# Design review: a minibinder for an oomycete nucleotide hydrolase

This site on oxidized purine nucleoside triphosphate hydrolase from Oomycota poses a mixed chemical problem. One stretch combines basic and hydrophobic side chains with a glycine-rich loop, while a second loop is strongly acidic. A helical binder of 73 residues has to accommodate both.

Target sequence: MLLVPLLPRKLLTLAFIVRDGIATNGRGKQVLLGMKKRGFGMGKWNGFGGKVEASDISIVAAAAREVREEANVIVKAEDLQSRGTLLFSFEGGKEVMEVHVFLTQQFSGEPSESDEMKPQWYDTTDIPFKSMWADDSFWLPHVLSGMSVHGHFHFAADEDTLLDHELQVSPAAED

Starting binder: MSLEEEVAEAVKEMKSKSQIYDLLEELGEEMPLEELMEVVQKALPRLPEEKMKRLYEVGSFYYKVQKEAQANQ

In silico complex, binder last:
Amino acid sequence: MLLVPLLPRKLLTLAFIVRDGIATNGRGKQVLLGMKKRGFGMGKWNGFGGKVEASDISIVAAAAREVREEANVIVKAEDLQSRGTLLFSFEGGKEVMEVHVFLTQQFSGEPSESDEMKPQWYDTTDIPFKSMWADDSFWLPHVLSGMSVHGHFHFAADEDTLLDHELQVSPAAED
Amino acid sequence: MSLEEEVAEAVKEMKSKSQIYDLLEELGEEMPLEELMEVVQKALPRLPEEKMKRLYEVGSFYYKVQKEAQANQ
């Protein structure tokens, strides 16, 4: 059992948009990722999300807001499907990140670059894990296949080295 | 102490690329991009190899992002 540090929790969202693959050799599904252009996680590809703010009426509303802000697409909160919760802690960190994961195939508008993210579609069979956080390969495929994930990932202070983790995968809950 | 020496000393204590990027972003609010890149270049030889490579990587990424933003204005 991987113990969770007794530190304040910071609530965050992380959303993945999926579509049927039509852009290249057109087989299976694609996921929208963004290259983080600045700050925490700069240079890494990820889903879209951020801190839940006091003005957000719910966690899922925060997820929808962040997708609009970062990828310039509109996703209704009611179309975001919960896919679990992941905890992140770092050596020497002062908080535990509590990340609520969401998935949707419903969106409108065309993804476009923002100040925070450069969006790009990836085939789900060709996800750039080497350019992502080290934990993503443990759980993202399960989420993309329709499962929910719950876990804890503990990183070194360097933000690249995964020191330990614990992961549970379960059938997705219906909202 | 010169700015490049201050940057080098700060980077020696930094554990992640994110910390280095935040430093460059903060300094970028105080000087033109080209001036900041000259400071970074002068800081590189003051660092141990591992820290030098990290600053080089983060600095190159920062420069690319900033130049793309300028080109879109």
């Amino acid at each position: 059992m991987l113990l969770v540090p007794l530190l304040p929790r910071k609530l965050l969202t992380l959303a993945f948009i999926v579509r049927d693959g039509i852009a290249t050799n057109g087989r299976g599904k694609q996921v929208l990722l963004g290259m983080k252009k600045r700050g925490f996680g700069m240079g890494k590809w990820n889903g879209f999300g951020g801190k839940v703010e006091a003005s957000d009426i719910s966690i899922v509303a925060a997820a929808a807001r962040e997708v609009r802000e970062e990828a310039n697409v509109i996703v209704k909160a009611e179309d975001l499907q919960s896919r679990g919760t992941l905890l992140f802690s770092f050596e020497g960190g002062k908080e535990v990140m509590e990340v609520h994961v969401f998935l949707t195939q419903q969106f409108s508008g065309e993804p476009s670059e923002s100040d925070e993210m450069k969006p790009q579609w990836y085939d789900t069979t060709d996800i750039p894990f080497k350019s992502m956080w080290a934990d993503d390969s443990f759980w993202l495929p399960h989420v993309l296949s329709g499962m929910s994930v719950h876990g804890h990932f503990h990183f070194a202070a360097d933000e690249d080295t995964l020191l330990d983790h614990e992961l549970q995968v379960s059938p997705a809950a219906e909202d | 102490m010169s700015l490049e020496e201050e940057v080098a000393e700060a980077v020696k204590e930094m554990k992640s690329k994110s910390q280095i990027y935040d430093l460059l972003e903060e300094l970028g609010e105080e000087m033109p991009l080209e001036e900041l890149m000259e400071v970074v270049q002068k800081a590189l030889p003051r660092l141990p190899e591992e820290k030098m490579k990290r600053l080089y990587e983060v600095g190159s990424f920062y420069y690319k992002v900033q130049k793309e933003a300028q080109a879109n204005q």

All structures and binding effects here are computed rather than measured. Each step edits the current lead, the best binder so far, and its edits carry forward only if the variant takes the lead.

## Helix 2 and its surroundings

Step 1 combines Ser16→Met and Lys17→Glu. In the loop before helix 2, binder Ser16 rests against target Asp158 and Glu159 and hydrogen-bonds to the latter, while binder Lys17 grazes target Met42 and Asp160. Predicted affinity is sharply reduced, and no reliable pose emerges. Crowding at position 16 or repulsion from the acidic loop could each be responsible.

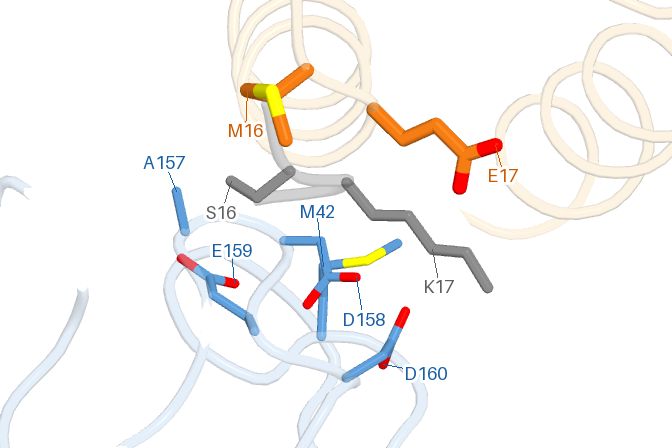
Ser16→Met and Lys17→Glu on the earlier pose, with old side chains gray, new ones orange, and target Met42 and Ala157 through Asp160 blue. These views use one predicted model apiece and draw its polar contacts as dashes; the description keeps to bonds found in a majority of the models.

Step 2 makes Asp22→Tyr in helix 2, where the aspartate only brushes target Gly39. After this edit, the binder is predicted to bind tighter and becomes the current lead. Tyr22 lies against target Gly39 and hydrogen-bonds to the backbone of Phe40, plausibly because glycine leaves room for a ring to approach the main chain. Binder Ser18 also gains contact with target Phe40, although binder Tyr21 loses its hydrogen bond to the target Lys37 backbone and binder Glu25 its salt bridge to target Arg38.

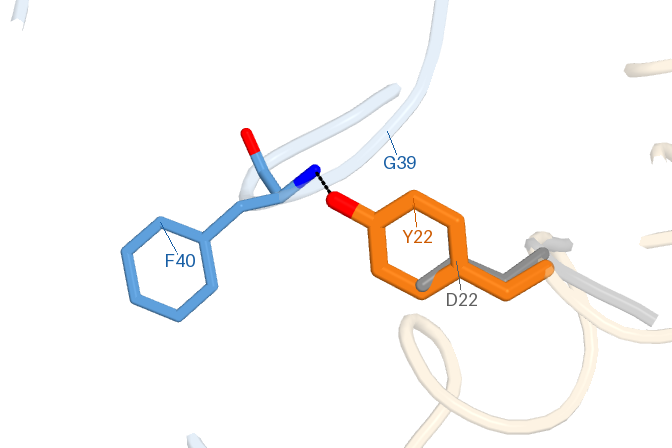
Asp22→Tyr beside target Gly39 and Phe40.

Step 3 combines Glu4→Asp in helix 1, Ile20→Val and Tyr22→Asp in helix 2, and Gln41→Lys in helix 3. Of the old residues, only Tyr22 steadily touches the target, at Gly39 and Phe40. The substitutions enhance predicted affinity, and all four carry forward. Asp22 gives up the tyrosine's hydrogen bond and the other new residues make no lasting contact, so the contacts do not explain the gain.

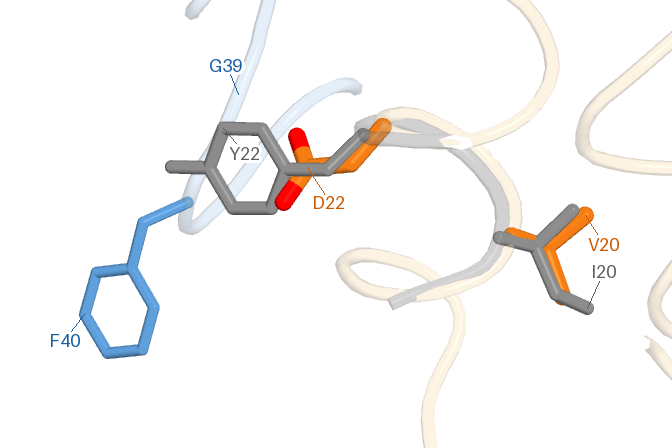
Tyr22→Asp and Ile20→Val with target Gly39 and Phe40.

Step 4 makes Tyr21→Trp in helix 2, where the tyrosine lies across target Arg38, Gly39 and Met42. Predicted affinity is essentially unchanged, and the lead keeps Tyr21. Tryptophan covers the same residues, while binder Val65 loses touch with target Lys37. The larger ring apparently finds little more to use.

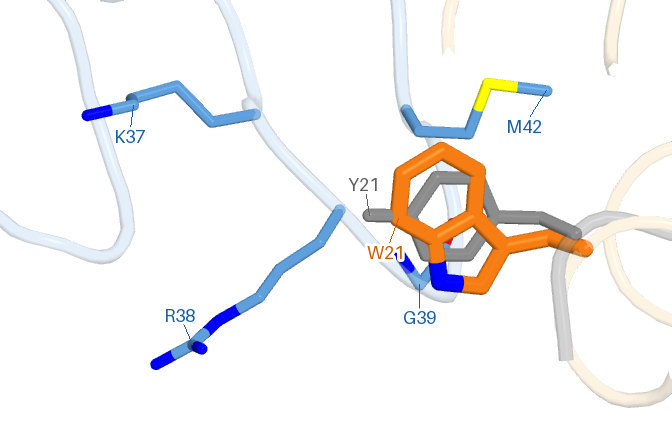
Tyr21→Trp with target Lys37, Arg38, Gly39 and Met42.

Step 5 makes Ser16→Gly, removing the side chain that meets target Asp158 and Glu159. The binder is now expected to bind much more loosely. Gly16 only skims the acidic loop. Binder Lys17 gains a salt bridge to target Asp160 but approaches the like-charged target Lys44, and binder Ser18 adds a backbone hydrogen bond to target Glu159. Lost packing and a more flexible binder loop may outweigh the new bonds.

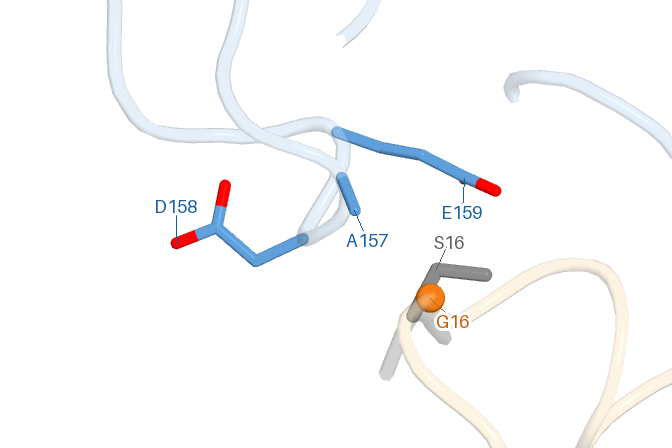
Ser16→Gly beside target Ala157, Asp158 and Glu159.

## Helices 2 and 4 along the glycine-rich loop

Step 6 combines Ser18→Gly, Glu25→Gly, Arg54→Asp and Phe61→Ile. In helix 2, Ser18 touches target Phe40 and hydrogen-bonds to Glu159, and Glu25 forms a salt bridge with target Arg38 in this lead. In helix 4, Arg54 grazes target Asp158, and Phe61 sits against target Lys37, Met42 and Gly43. The substitutions greatly reduce predicted affinity and leave no dependable pose. Polar bonds, aromatic packing and helix stability may all suffer, so no single edit takes the blame.

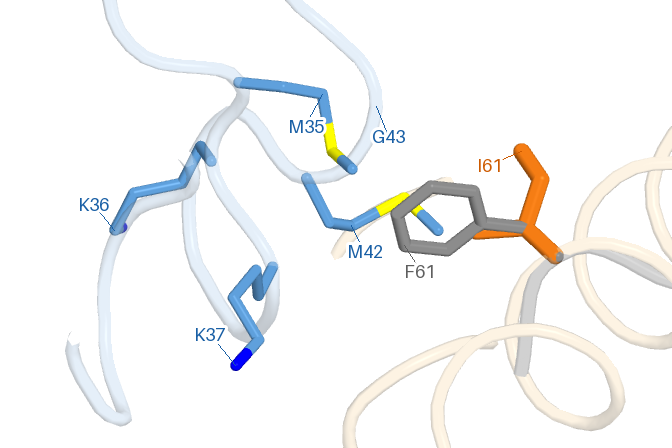
Phe61→Ile on the earlier pose, with target Met35, Lys37, Met42 and Gly43.

Step 7 pairs Asp22→Tyr with Glu68→Asp. Binder Asp22 lightly touches target Gly39, and Glu68 in helix 4 sits near the like charge of target Glu113. Predicted affinity is improved, and both edits enter the current lead. Tyr22 again covers target Gly39 and bonds to the Phe40 backbone, while the shorter Asp68 has no persistent contact. Step 2 supports a contribution from the tyrosine; reduced repulsion at position 68 is plausible but not isolated.

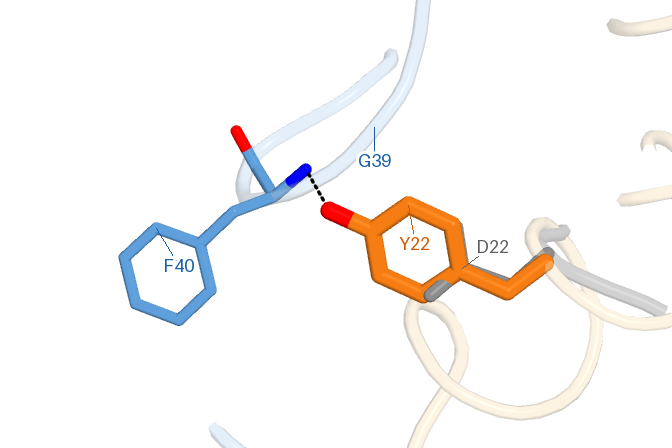
Asp22→Tyr with target Gly39 and Phe40.

Step 8 pairs Asp4→Glu, at a position without steady contact, with Tyr21→Ala, which removes the ring from target Arg38, Gly39 and Met42. The binder is predicted to bind about as before, so the lead stands. Ala21 retains only target Met42, but binder Ser18 now bonds to the target Gly41 backbone, and binder Glu25 meets target Arg38 and bonds to the Gly39 backbone. These neighbors may compensate for the missing ring.

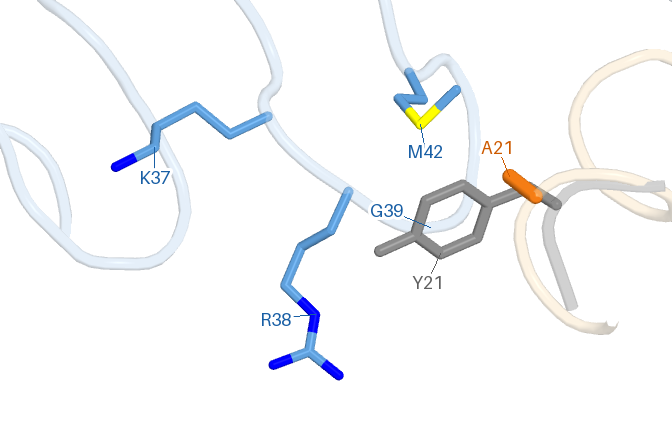
Tyr21→Ala with target Lys37, Arg38, Gly39 and Met42.

Step 9 makes Lys64→Glu at a helix 4 position with no sustained target contact. The substitution is roughly neutral for predicted affinity and is not kept. The glutamate also finds no partner, which probably explains why the charge reversal matters so little.

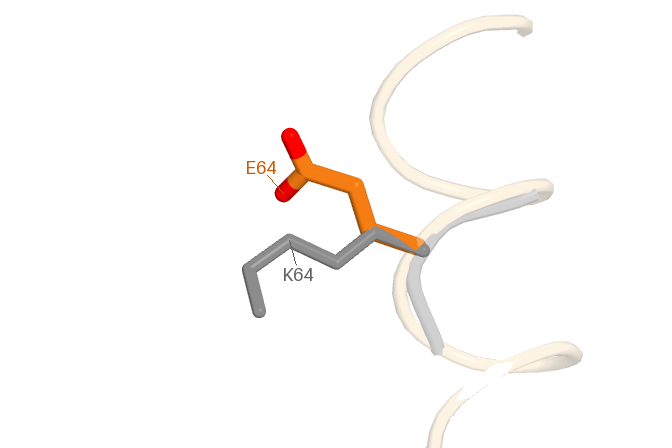
Lys64→Glu, with no target residue near enough to draw.

Step 10 pairs Tyr21→Ala with Tyr22→Glu, replacing rings that together cover target Arg38, Gly39 and Met42 and bond to the Phe40 backbone. Predicted affinity is reduced. Ala21 keeps target Met42 and the extra hydrogen bonds of step 8 reappear, but Glu22 makes no stable contact. Since step 8 tolerates Ala21, the change at position 22 is the likelier cause.

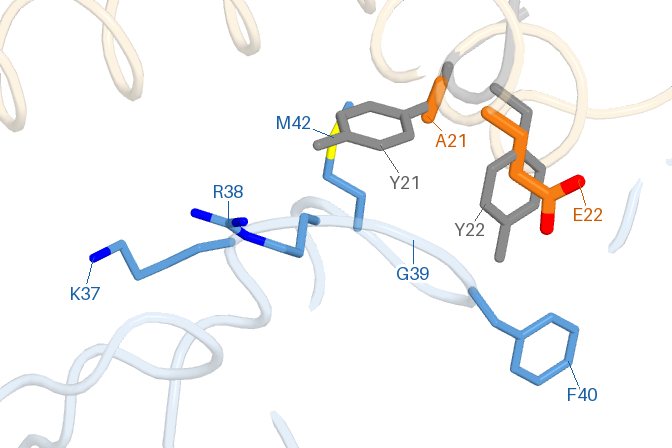
Tyr21→Ala and Tyr22→Glu with target Arg38, Gly39, Phe40 and Met42.

## The binder's loop and the helical face beside it

Step 11 pairs Lys15→Glu with Tyr22→Met. The binder's loop residue Lys15 leans on target Ala157, while Tyr22 engages target Gly39 and Phe40. After these edits, the binder is predicted to bind far more loosely. Glu15 still touches target Ala157, but Met22 has no steady partner and binder Val65 loses target Lys37. A new negative charge near the acidic loop may compound the loss of the tyrosine.

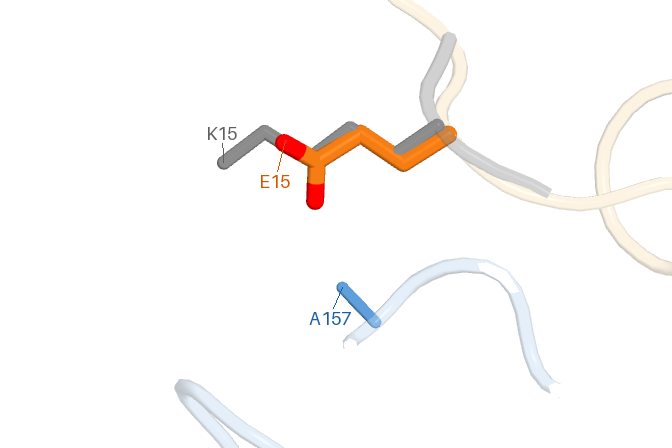
Lys15→Glu beside target Ala157.

Step 12 combines Lys17→Leu, Ser18→Pro, Tyr21→Met and Tyr22→Thr in helix 2. Lys17 brushes target Met42, Glu159 and Asp160, Ser18 bonds to target Glu159, and the tyrosines cover the glycine-rich loop. The substitutions strongly reduce computed affinity, and the binder cannot be placed with confidence. Proline removes the serine hydroxyl and may alter the start of the helix, but its effect cannot be separated from the rest.

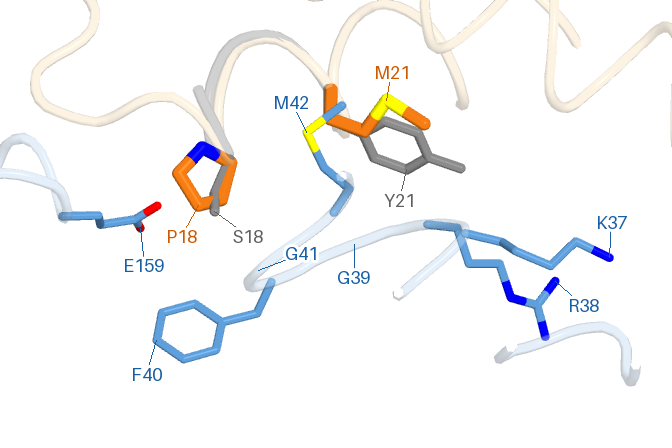
Ser18→Pro and Tyr21→Met on the earlier pose, with target Lys37 through Met42 and Glu159.

Step 13 combines Ala10→Leu in helix 1, Tyr21→Ala and Glu26→Arg in helix 2, and Tyr62→Phe in helix 4. Only Tyr21 has steady contacts beforehand, with target Arg38, Gly39 and Met42. Predicted affinity is greatly reduced. Ala21 and Phe62 both touch target Met42, and the extra hydrogen bonds of step 8 return. These contacts do not account for the drop, although step 8 points away from Ala21 as the sole cause.

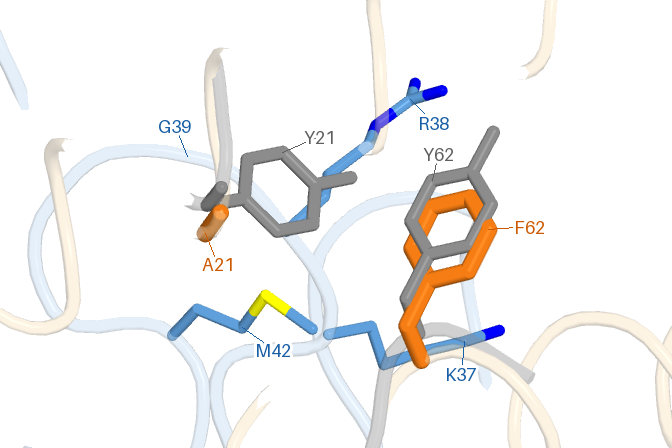
Tyr21→Ala and Tyr62→Phe with target Lys37, Arg38, Gly39 and Met42.

## The serines facing the acidic loop

Step 14 makes Ser16→Phe, where the serine fits against target Asp158 and Glu159. The binder is expected to bind much more weakly, and its pose is unresolved. Taken with the glycine result, this suggests a close fit in which a ring is too large and glycine offers too little. Serine may also help cap the start of helix 2.

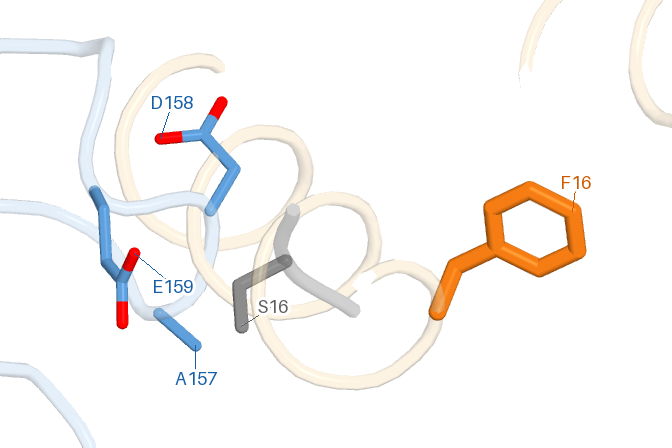
Ser16→Phe on the earlier pose, with target Ala157, Asp158 and Glu159.

Step 15 makes Ser18→Ala, deleting the hydroxyl that hydrogen-bonds to target Glu159. The substitution sharply reduces predicted affinity and yields no reliable pose. Because alanine is small and suits a helix, the missing bond to the carboxylate is the most direct explanation.

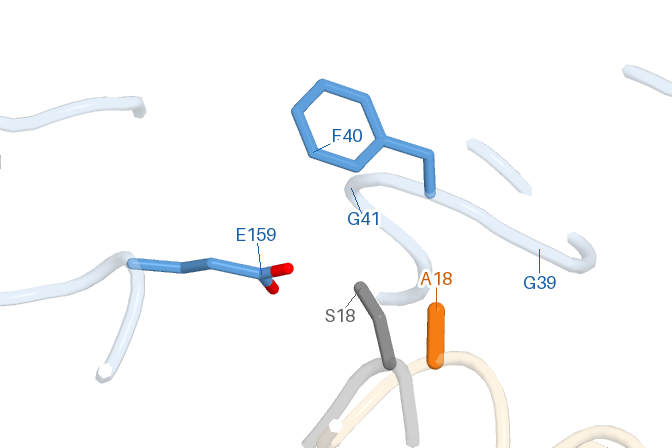
Ser18→Ala on the earlier pose, with target Gly39, Phe40, Gly41 and Glu159.

## Helix 4 and both target loops

Step 16 combines Ser16→Asn, Tyr22→Phe, Val58→Trp and Phe61→Asn. Binder Ser16 meets the acidic loop, and Tyr22 meets target Gly39 and Phe40. In helix 4, Val58 touches target Met42, and Phe61 spans target Met35, Lys37, Met42 and Gly43. Modelled affinity is much reduced, with no trustworthy pose. A bulky tryptophan and a polar asparagine could disrupt the packing around Met42, though the other edits may matter as much.

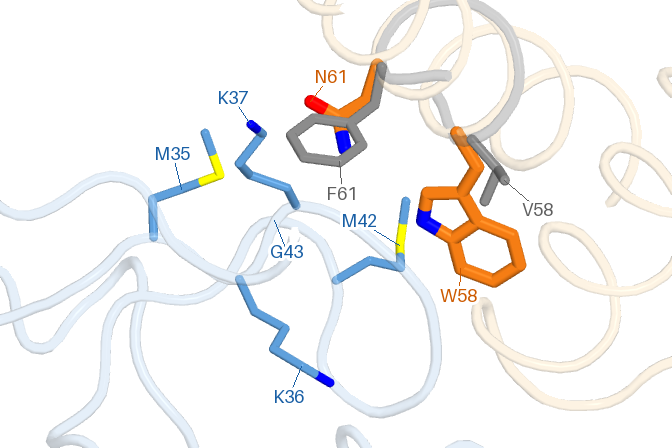
Phe61→Asn and Val58→Trp on the earlier pose, with target Met35, Lys37, Met42 and Gly43.

Step 17 combines Lys15→Thr, Ser16→Gly, Tyr21→Arg and Val65→Asn. Binder Lys15 and Ser16 line target Ala157 through Glu159, Tyr21 covers target Arg38, Gly39 and Met42, and Val65 in helix 4 touches target Lys37. The binder is predicted to bind far more loosely, and its placement is uncertain. Gly16 is costly by itself in step 5, and an arginine near target Arg38 may add repulsion.

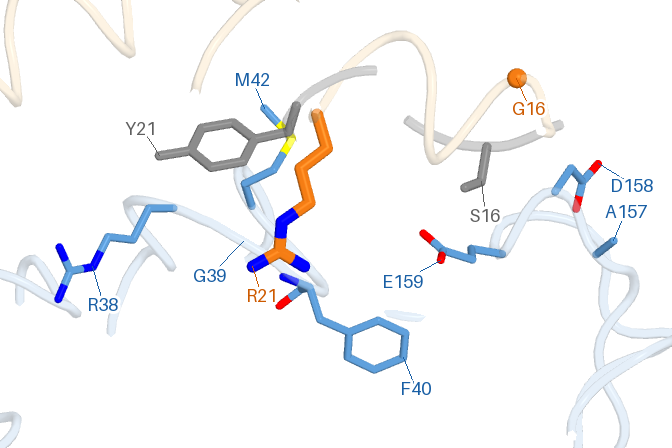
Tyr21→Arg and Ser16→Gly on the earlier pose, with target Arg38, Gly39, Met42, Asp158 and Glu159.

Step 18 pairs Ser18→Ala with Phe61→Ala. The serine bonds to target Glu159, and the ring rests on target Met35, Lys37, Met42 and Gly43. The substitutions greatly reduce predicted affinity, again without a settled pose. Ala18 alone has such an effect, so this variant cannot show what the ring is worth.

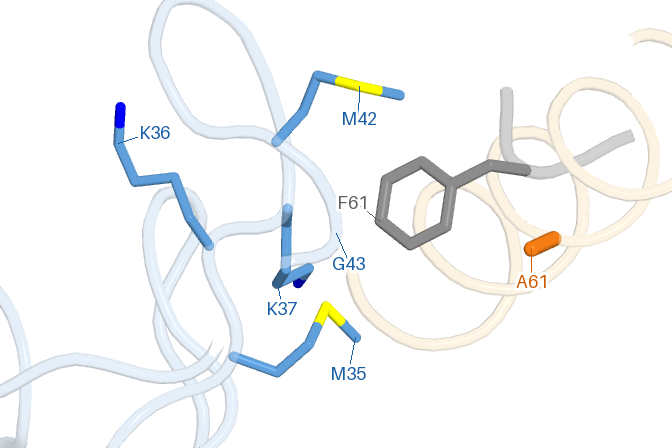
Phe61→Ala on the earlier pose, with target Met35, Lys37, Met42 and Gly43.

## The interface as a whole

The highest-ranked variant is the lead from step 7, which is predicted to bind far better than the start. It carries Glu4→Asp, Ile20→Val, Asp22→Tyr, Gln41→Lys and Glu68→Asp.

Final binder: MSLDEEVAEAVKEMKSKSQVYYLLEELGEEMPLEELMEVVKKALPRLPEEKMKRLYEVGSFYYKVQKDAQANQ

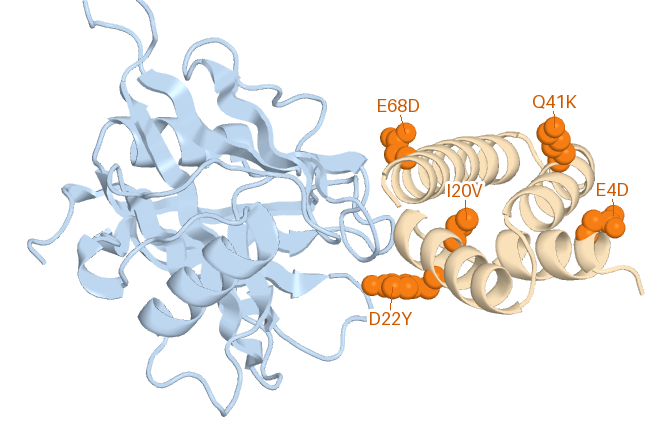
The final complex, with the target pale blue, the binder pale orange, and side chains that differ from the start as orange spheres.

The predictions favor small polar side chains against the target's acidic loop, with binder Ser16 fitted against Asp158 and Glu159 and binder Ser18 bonded to Glu159. At position 22 they favor tyrosine, which covers target Gly39 and reaches the Phe40 backbone, although step 3 shows that a variant can advance without it. Binder position 21 is more permissive, accepting tryptophan and, in one setting, alanine. Every lead keeps hydrophobic Val58, Phe61 and Val65 against the patch around target Met42 and Lys37, and Lys15 against target Ala157, but none of these is tested alone.

The clearest things to avoid are glycine or a bulky residue at binder position 16 and loss of the hydroxyl at 18. On weaker evidence, the predictions also favor keeping binder carboxylates away from target acids, at position 15 beside the acidic loop and at position 68 near target Glu113.